The binder covers a mostly helical face of ribosomal protein uL22 from Neorickettsia, where leucines, a methionine and a phenylalanine lie among lysines. It is an 81-residue minibinder that meets this surface with its first and second helices. Every structure and binding change described here comes from a computer model, not an experiment.

Target: MRAEYKNMKSSVQKVNLVADMIRGKGVDVARSQLLFLKKALAKPLSKVLMSSVANAQNNFGVDPDNLYVKEVFVGKGMSLKRFAARARGRSASIRKHYSNVSILLGVLDGSKG

Starting binder: PSPAELAVARMLRLYRLAAQFEAEEDPNFDYDDYGRRAVRMARIVLRGDFPGDEAKIREGMRLFRERLPRMLREVRREANQ

In silico complex, binder last:
Amino acid sequence: MRAEYKNMKSSVQKVNLVADMIRGKGVDVARSQLLFLKKALAKPLSKVLMSSVANAQNNFGVDPDNLYVKEVFVGKGMSLKRFAARARGRSASIRKHYSNVSILLGVLDGSKG
Amino acid sequence: PSPAELAVARMLRLYRLAAQFEAEEDPNFDYDDYGRRAVRMARIVLRGDFPGDEAKIREGMRLFRERLPRMLREVRREANQ
Repeated sequence: MRAEYKNMKSSVQKVNLVADMIRGKGVDVARSQLLFLKKALAKPLSKVLMSSVANAQNNFGVDPDNLYVKEVFVGKGMSLKRFAARARGRSASIRKHYSNVSILLGVLDGSKG
Repeated sequence: PSPAELAVARMLRLYRLAAQFEAEEDPNFDYDDYGRRAVRMARIVLRGDFPGDEAKIREGMRLFRERLPRMLREVRREANQ
């Protein structure tokens, strides 16, 4: 039960801070945190989380209440180099950082005893 | 530092970054509303981090409530610069 999104426009550092806060949490808690953080910071993980939940429901029929975030993988995506206006004999570059994000969901063992 | 203090530090680092993003995008960002929502979210997180450990949850909430206003004042000051 997995989803991935490549080359999201956000740095690995920013995305990993959010990932650390949702790793190991139930899907409901993870979703609540992502809604609190708003789009600007949480968008990569919100998209991937929603996709992984939909995959679990569609392919395995698992109730979202029984899902938790088993793993979050955040890796460096592509880096776009952009040259600013050329000065004579010099150029400046601006780097845009992207991240690859994937989420693996697990199913909570049984019901609470 | 204690486990509760470490958990609070992680939350404040993330919630500072989120507040900075909101303030940059919205000059009318409501820091008071954000702070109230952050306190509610912090309790949920601490209960997840320390299930059944009311002492650690209480310590973490005390630390978070103590430090959050200063963090938000700093973000507001930076946004006005």

Each candidate alters the parent sequence, meaning the best binder up to that point.

Would p.Arg13Tyr/p.Tyr34Met be a step backward? The binder's Arg13, in the first helix, grazes target Leu17, while its Tyr34, in the second, rests on target Phe36.

Result: Yes, predicted binding worsens. The model cannot place this candidate confidently. Losing an aromatic partner for Phe36 may matter, but either change could be responsible.

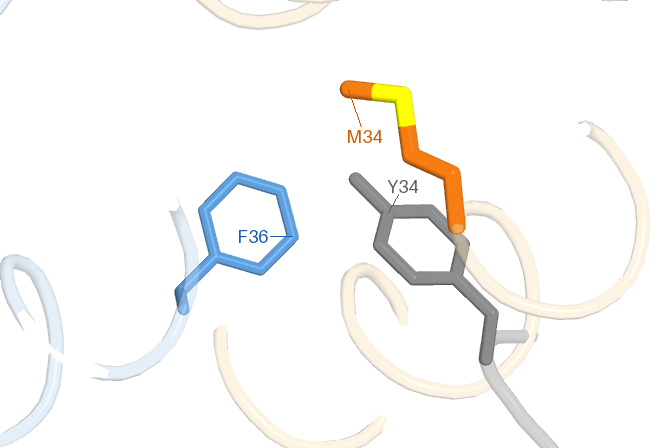
Close-up of p.Tyr34Met beside target Phe36, with the old side chain gray, the new one orange and target residues blue. Dashes in these pictures mark polar contacts in a single prediction; the discussion ignores those that don't recur across predictions.

Can p.Val45Arg out-bind the parent sequence? This second-helix valine lightly touches the target's Met21 and Gln33.

Result: No, it is predicted to fall far short. No reliable pose emerges. A long, positive side chain may fit poorly so near the target's Met21 and Lys25.

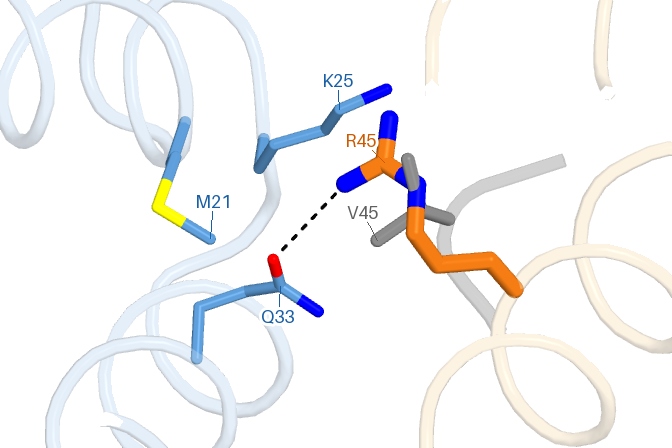
Position of p.Val45Arg among target Met21, Lys25 and Gln33.

How does p.Ala9Arg/p.Gly48Ser change affinity? Neither Ala9 in the binder's first helix nor Gly48 in its second has a steady target contact.

Result: It probably raises it, and both changes carry forward. Ser48 now sits against target Val29, while Arg9 makes no lasting contact. The added packing is a plausible cause, though the changes are not tested separately.

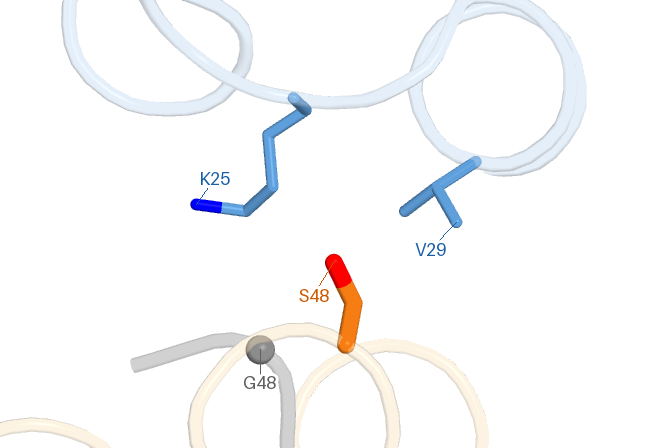
The p.Gly48Ser change with target Lys25 and Val29.

Imagine the parent sequence with only p.Ala18Phe, at a first-helix position that brushes target Leu37 and Leu41. How would it compare?

Result: Predicted affinity is lower. The ring reaches target Leu17, Val18, Met21 and Leu37, but the binder shifts. Its Leu14 loses both of those leucines, its Tyr15 loses a hydrogen bond to target Gln33, and its Arg37 nears the like-charged target Lys38. The new packing seems to cost more than it adds.

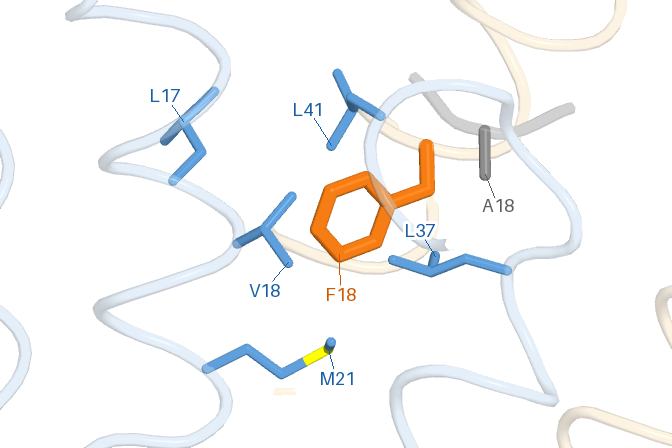
The p.Ala18Phe change amid target Leu17, Val18, Met21, Leu37 and Leu41.

Keep, cut or indifferent on p.Glu22Ser/p.Glu25Asp? In the binder's first helix, Glu22 packs against target Lys38 and forms a salt bridge with it, while Glu25 has no steady contact.

Result: Keep, since predicted binding improves, and both changes join the parent sequence. Ser22 only skims Lys38, and Asp25 takes over the packing and salt bridge. An acid about one helical turn along may meet the lysine more comfortably.

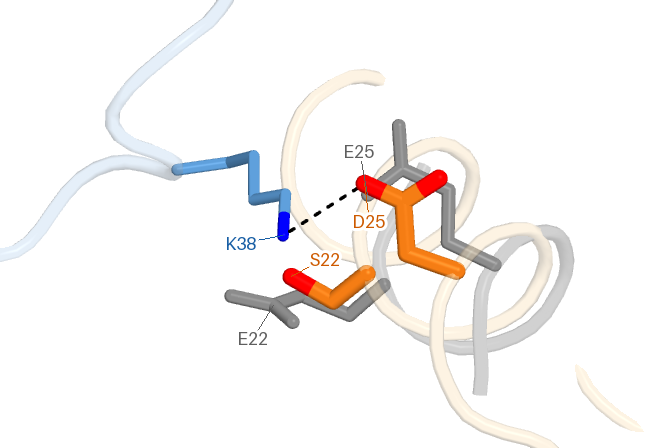
The p.Glu22Ser/p.Glu25Asp pair with target Lys38.

Should we expect a boost from p.Arg37Glu/p.Asp49Ser? On the binder's second helix, Arg37 lies against target Phe36 and Asp49 forms a salt bridge with target Lys25.

Result: No, expect a steep decline. Glu37 still meets Phe36, but Ser49 hardly reaches Lys25. The lost bridge may be to blame, as may a negative charge beside the aromatic ring.

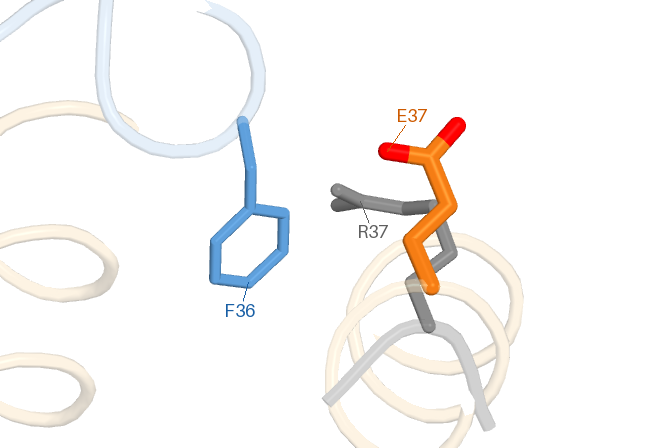
The p.Arg37Glu change next to target Phe36.

Would p.Ala38Leu set the binder back? This second-helix alanine sits against target Phe36.

Result: Yes, predicted binding worsens sharply. Leucine still touches Phe36, but the binder's Tyr15 loses its hold on target Gln33, Phe36 and Leu37. The extra bulk probably crowds the tyrosine out.

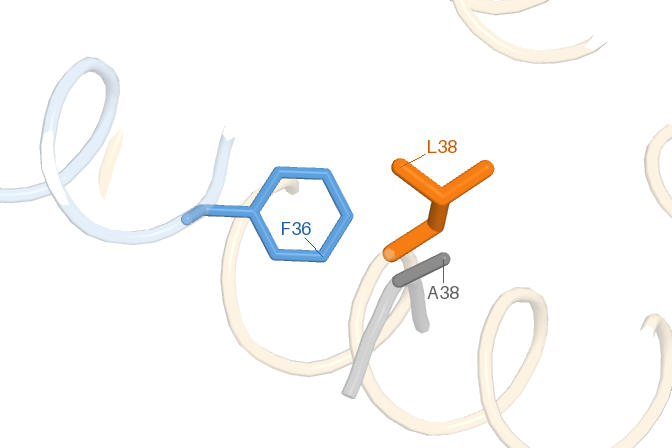
Close-up of p.Ala38Leu and target Phe36.

Can p.Met11Phe/p.Ala18Ile beat the parent sequence? In the binder's first helix, Met11 contacts target Met21 and Ala18 contacts target Leu37.

Result: No, the model puts it far behind. Phe11 finds no steady partner. Ile18 keeps Leu37, but the binder's Leu14 and Tyr15 lose it, and Tyr15's hydrogen bond goes too. Either replacement could be upsetting its neighbours.

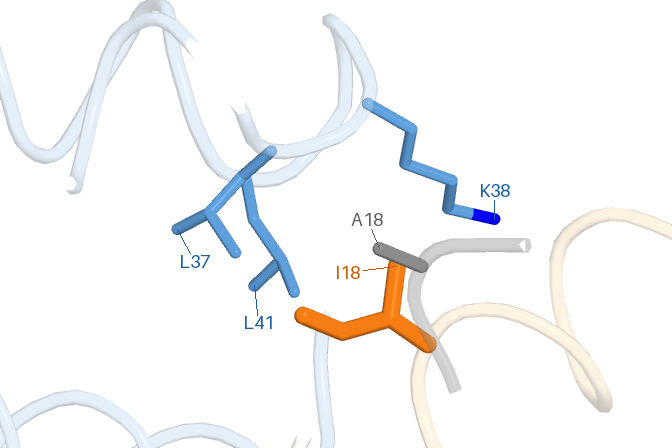
The p.Ala18Ile change with target Leu37, Lys38 and Leu41.

What does p.Tyr15His/p.Asp25Glu do to affinity? The binder's Tyr15 hydrogen-bonds to target Gln33 and leans on Phe36 and Leu37, while its Asp25 pairs with target Lys38.

Result: It probably lowers it greatly, and the pose becomes uncertain. Earlier designs bind in the model with Glu25, albeit alongside Glu22, so suspicion leans toward the shorter, more polar histidine.

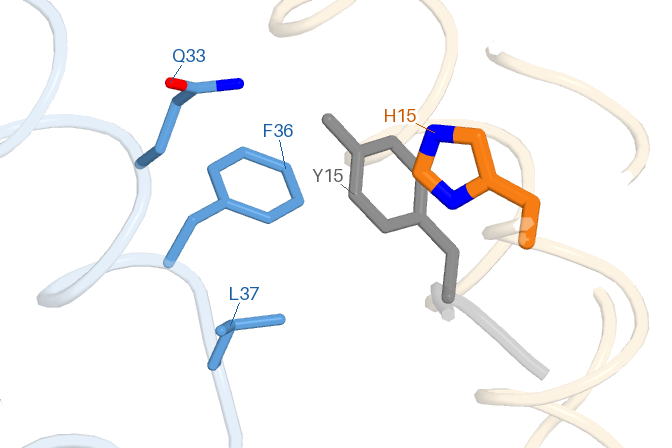
The p.Tyr15His change facing target Gln33, Phe36 and Leu37.

Picture a candidate differing only by p.Leu14Phe, where the first-helix leucine nestles among target Leu17, Val18, Met21 and Leu37. How would it compare?

Result: Its computed affinity is lower. The ring trades target Leu17 for Gln33, while the binder's Tyr15 loses target Leu37 and the binder's Leu17 loses target Leu41. Shape appears to matter here as well as hydrophobicity.

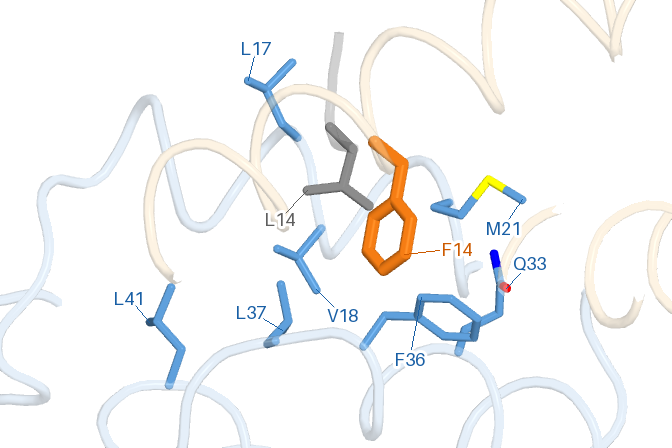
The p.Leu14Phe change among target Leu17, Val18, Met21, Gln33 and Leu37.

What is the call on p.Phe21Gly/p.Arg37Phe: keep, cut or indifferent? The binder's first-helix Phe21 lies against target Lys14, Lys38 and Leu41, and its Arg37 against target Phe36.

Result: Cut, as predicted binding is much worse and no dependable pose is found. Glycine removes a broad packing surface and can loosen a helix, though Phe37 may share the blame.

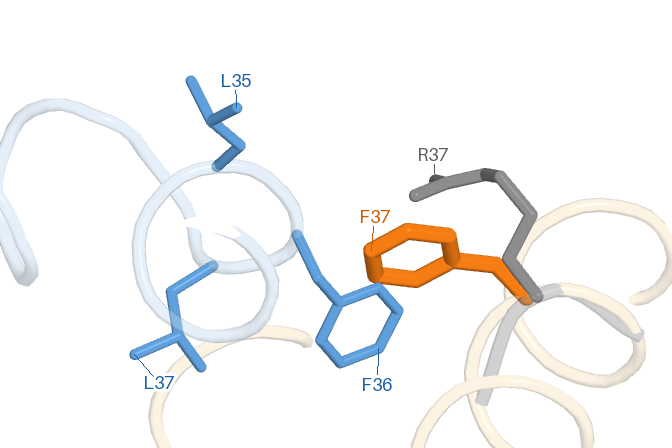
The p.Arg37Phe change near target Leu35, Phe36 and Leu37, with the candidate laid onto the earlier design's pose.

Is p.Leu14Ile/p.Tyr34Ser likely to boost binding? The binder's Leu14 touches target Leu17, Val18, Met21 and Leu37, and its Tyr34 touches target Phe36.

Result: No, expect a large drop. The model settles on no clear arrangement. Isoleucine branches closer to the backbone and serine strips away a ring, so either could spoil the fit.

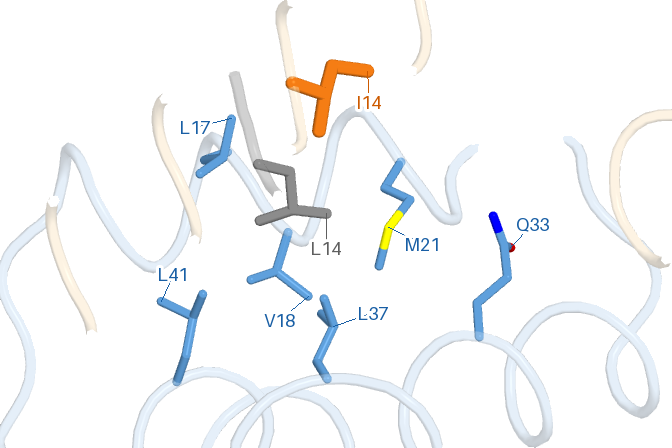
The p.Leu14Ile change with target Leu17, Val18, Met21 and Leu37.

Would p.Met41Val be a step backward? This second-helix methionine spans target Ser32, Gln33 and Phe36.

Result: No, it is a large predicted step forward and becomes the parent sequence. Valine keeps Gln33 and Phe36, and the binder shifts. Its Arg10 hydrogen-bonds to the backbone of target Asp20, its Leu14 trades target Val18 and Leu37 for Asp20, and its Tyr15 gains target Met21 as its Met11 lets go. The shorter side chain may let the helices seat better.

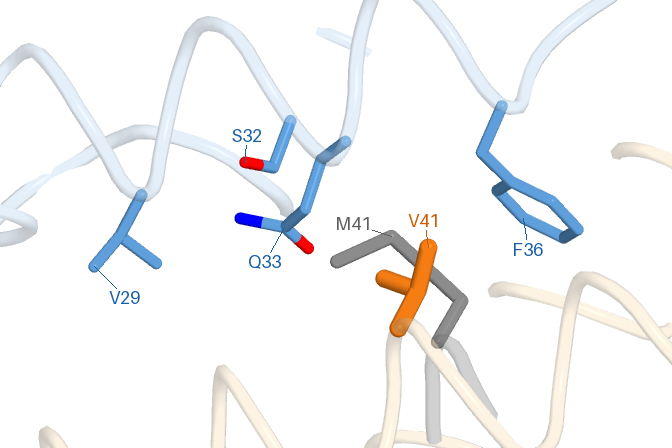
The p.Met41Val change with target Val29, Ser32, Gln33 and Phe36.

Can p.Asp25Gln/p.Pro51Tyr out-bind this parent sequence? The binder's Asp25 now just grazes target Lys14, and Pro51, in a loop, has no steady contact.

Result: No, it is predicted to fall well short. Neither new residue holds the target, and the newly gained contacts of binder Arg10, Leu14 and Tyr15 give way to older ones. Local contacts do not explain why.

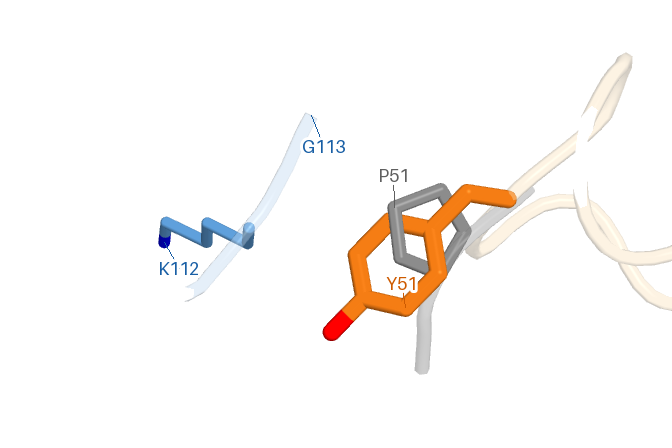
The p.Pro51Tyr change with target Lys112 and Gly113.

How does p.Phe21Ala affect affinity? This binder ring now covers target Gln13, Lys14 and Leu17.

Result: It probably lowers it a great deal. Alanine holds none of them, and a restored hydrogen bond from binder Tyr15 to target Gln33 does not compensate. This single change suggests that the ring's packing is important.

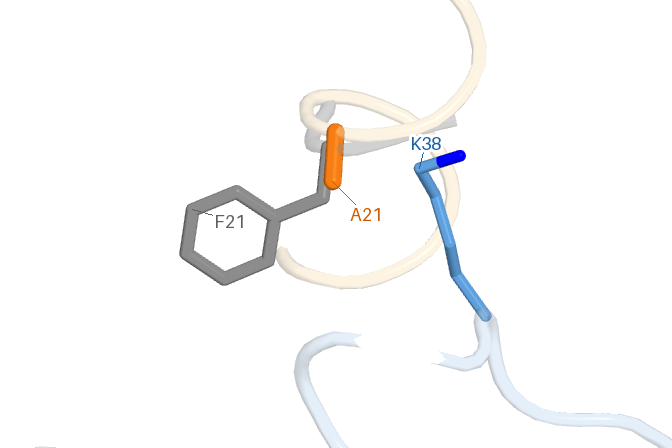
The p.Phe21Ala change and target Lys38, with the old binder laid onto the new pose.

Suppose the only change is p.Ala18Ser, where the binder's alanine lightly touches target Leu17, Met21, Leu37 and Leu41. How would affinity compare?

Result: It is modelled as lower. Serine packs against target Leu37 and hydrogen-bonds to the Lys38 backbone, but the binder loses its contacts with target Asp20, and its Tyr15 leaves target Met21. Like the bulkier replacements here, serine seems to disturb packing elsewhere.

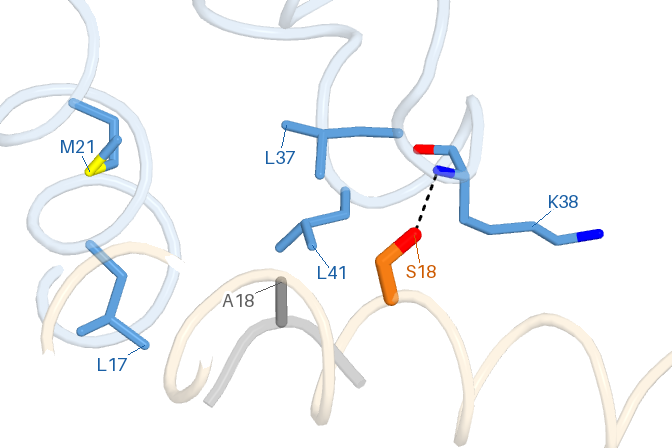
The p.Ala18Ser change amid target Leu17, Met21, Leu37, Lys38 and Leu41.

The best design carries p.Ala9Arg/p.Glu22Ser/p.Glu25Asp/p.Met41Val/p.Gly48Ser. Its predicted binding is far better than the starting binder's, and its interface is modelled with confidence.

Final binder: PSPAELAVRRMLRLYRLAAQFSAEDDPNFDYDDYGRRAVRVARIVLRSDFPGDEAKIREGMRLFRERLPRMLREVRREANQ

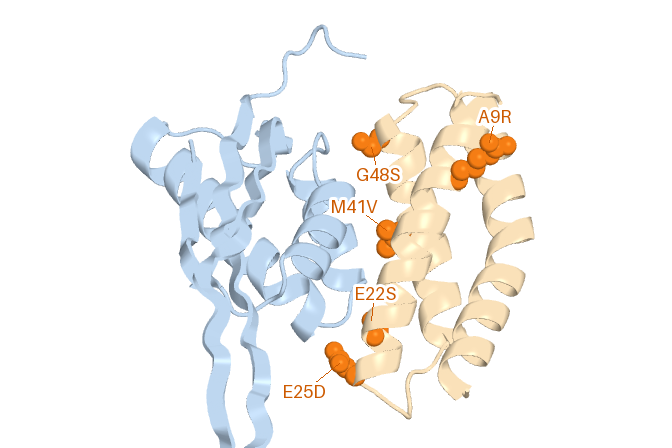
The final complex, with the target pale blue, the binder pale orange and side chains that differ from the start as orange spheres.

The predictions favor a binder that covers two hydrophobic patches. Around target Leu17 and Met21, they favor the first helix's Leu14 and aromatic Tyr15 and Phe21, with alanine at 18. Around target Phe36, binder Tyr15, Tyr34 and Arg37 supply broad surfaces, while Ala38 and Val41 stay compact. Binder Ile44, Val45 and Ser48 extend the packing across target Val29, Ser32 and Gln33.

At the edges, the favored design sets acids against the target's lysines, with Asp49 meeting Lys25 and loop residue Asp26 now meeting Lys38, while its Arg10 reaches the target's Asp20 backbone. The predictions argue against extra bulk at binder positions 14, 18 and 38, arginine at 45, removing the ring at 21, and any new contact that comes at the expense of its neighbours.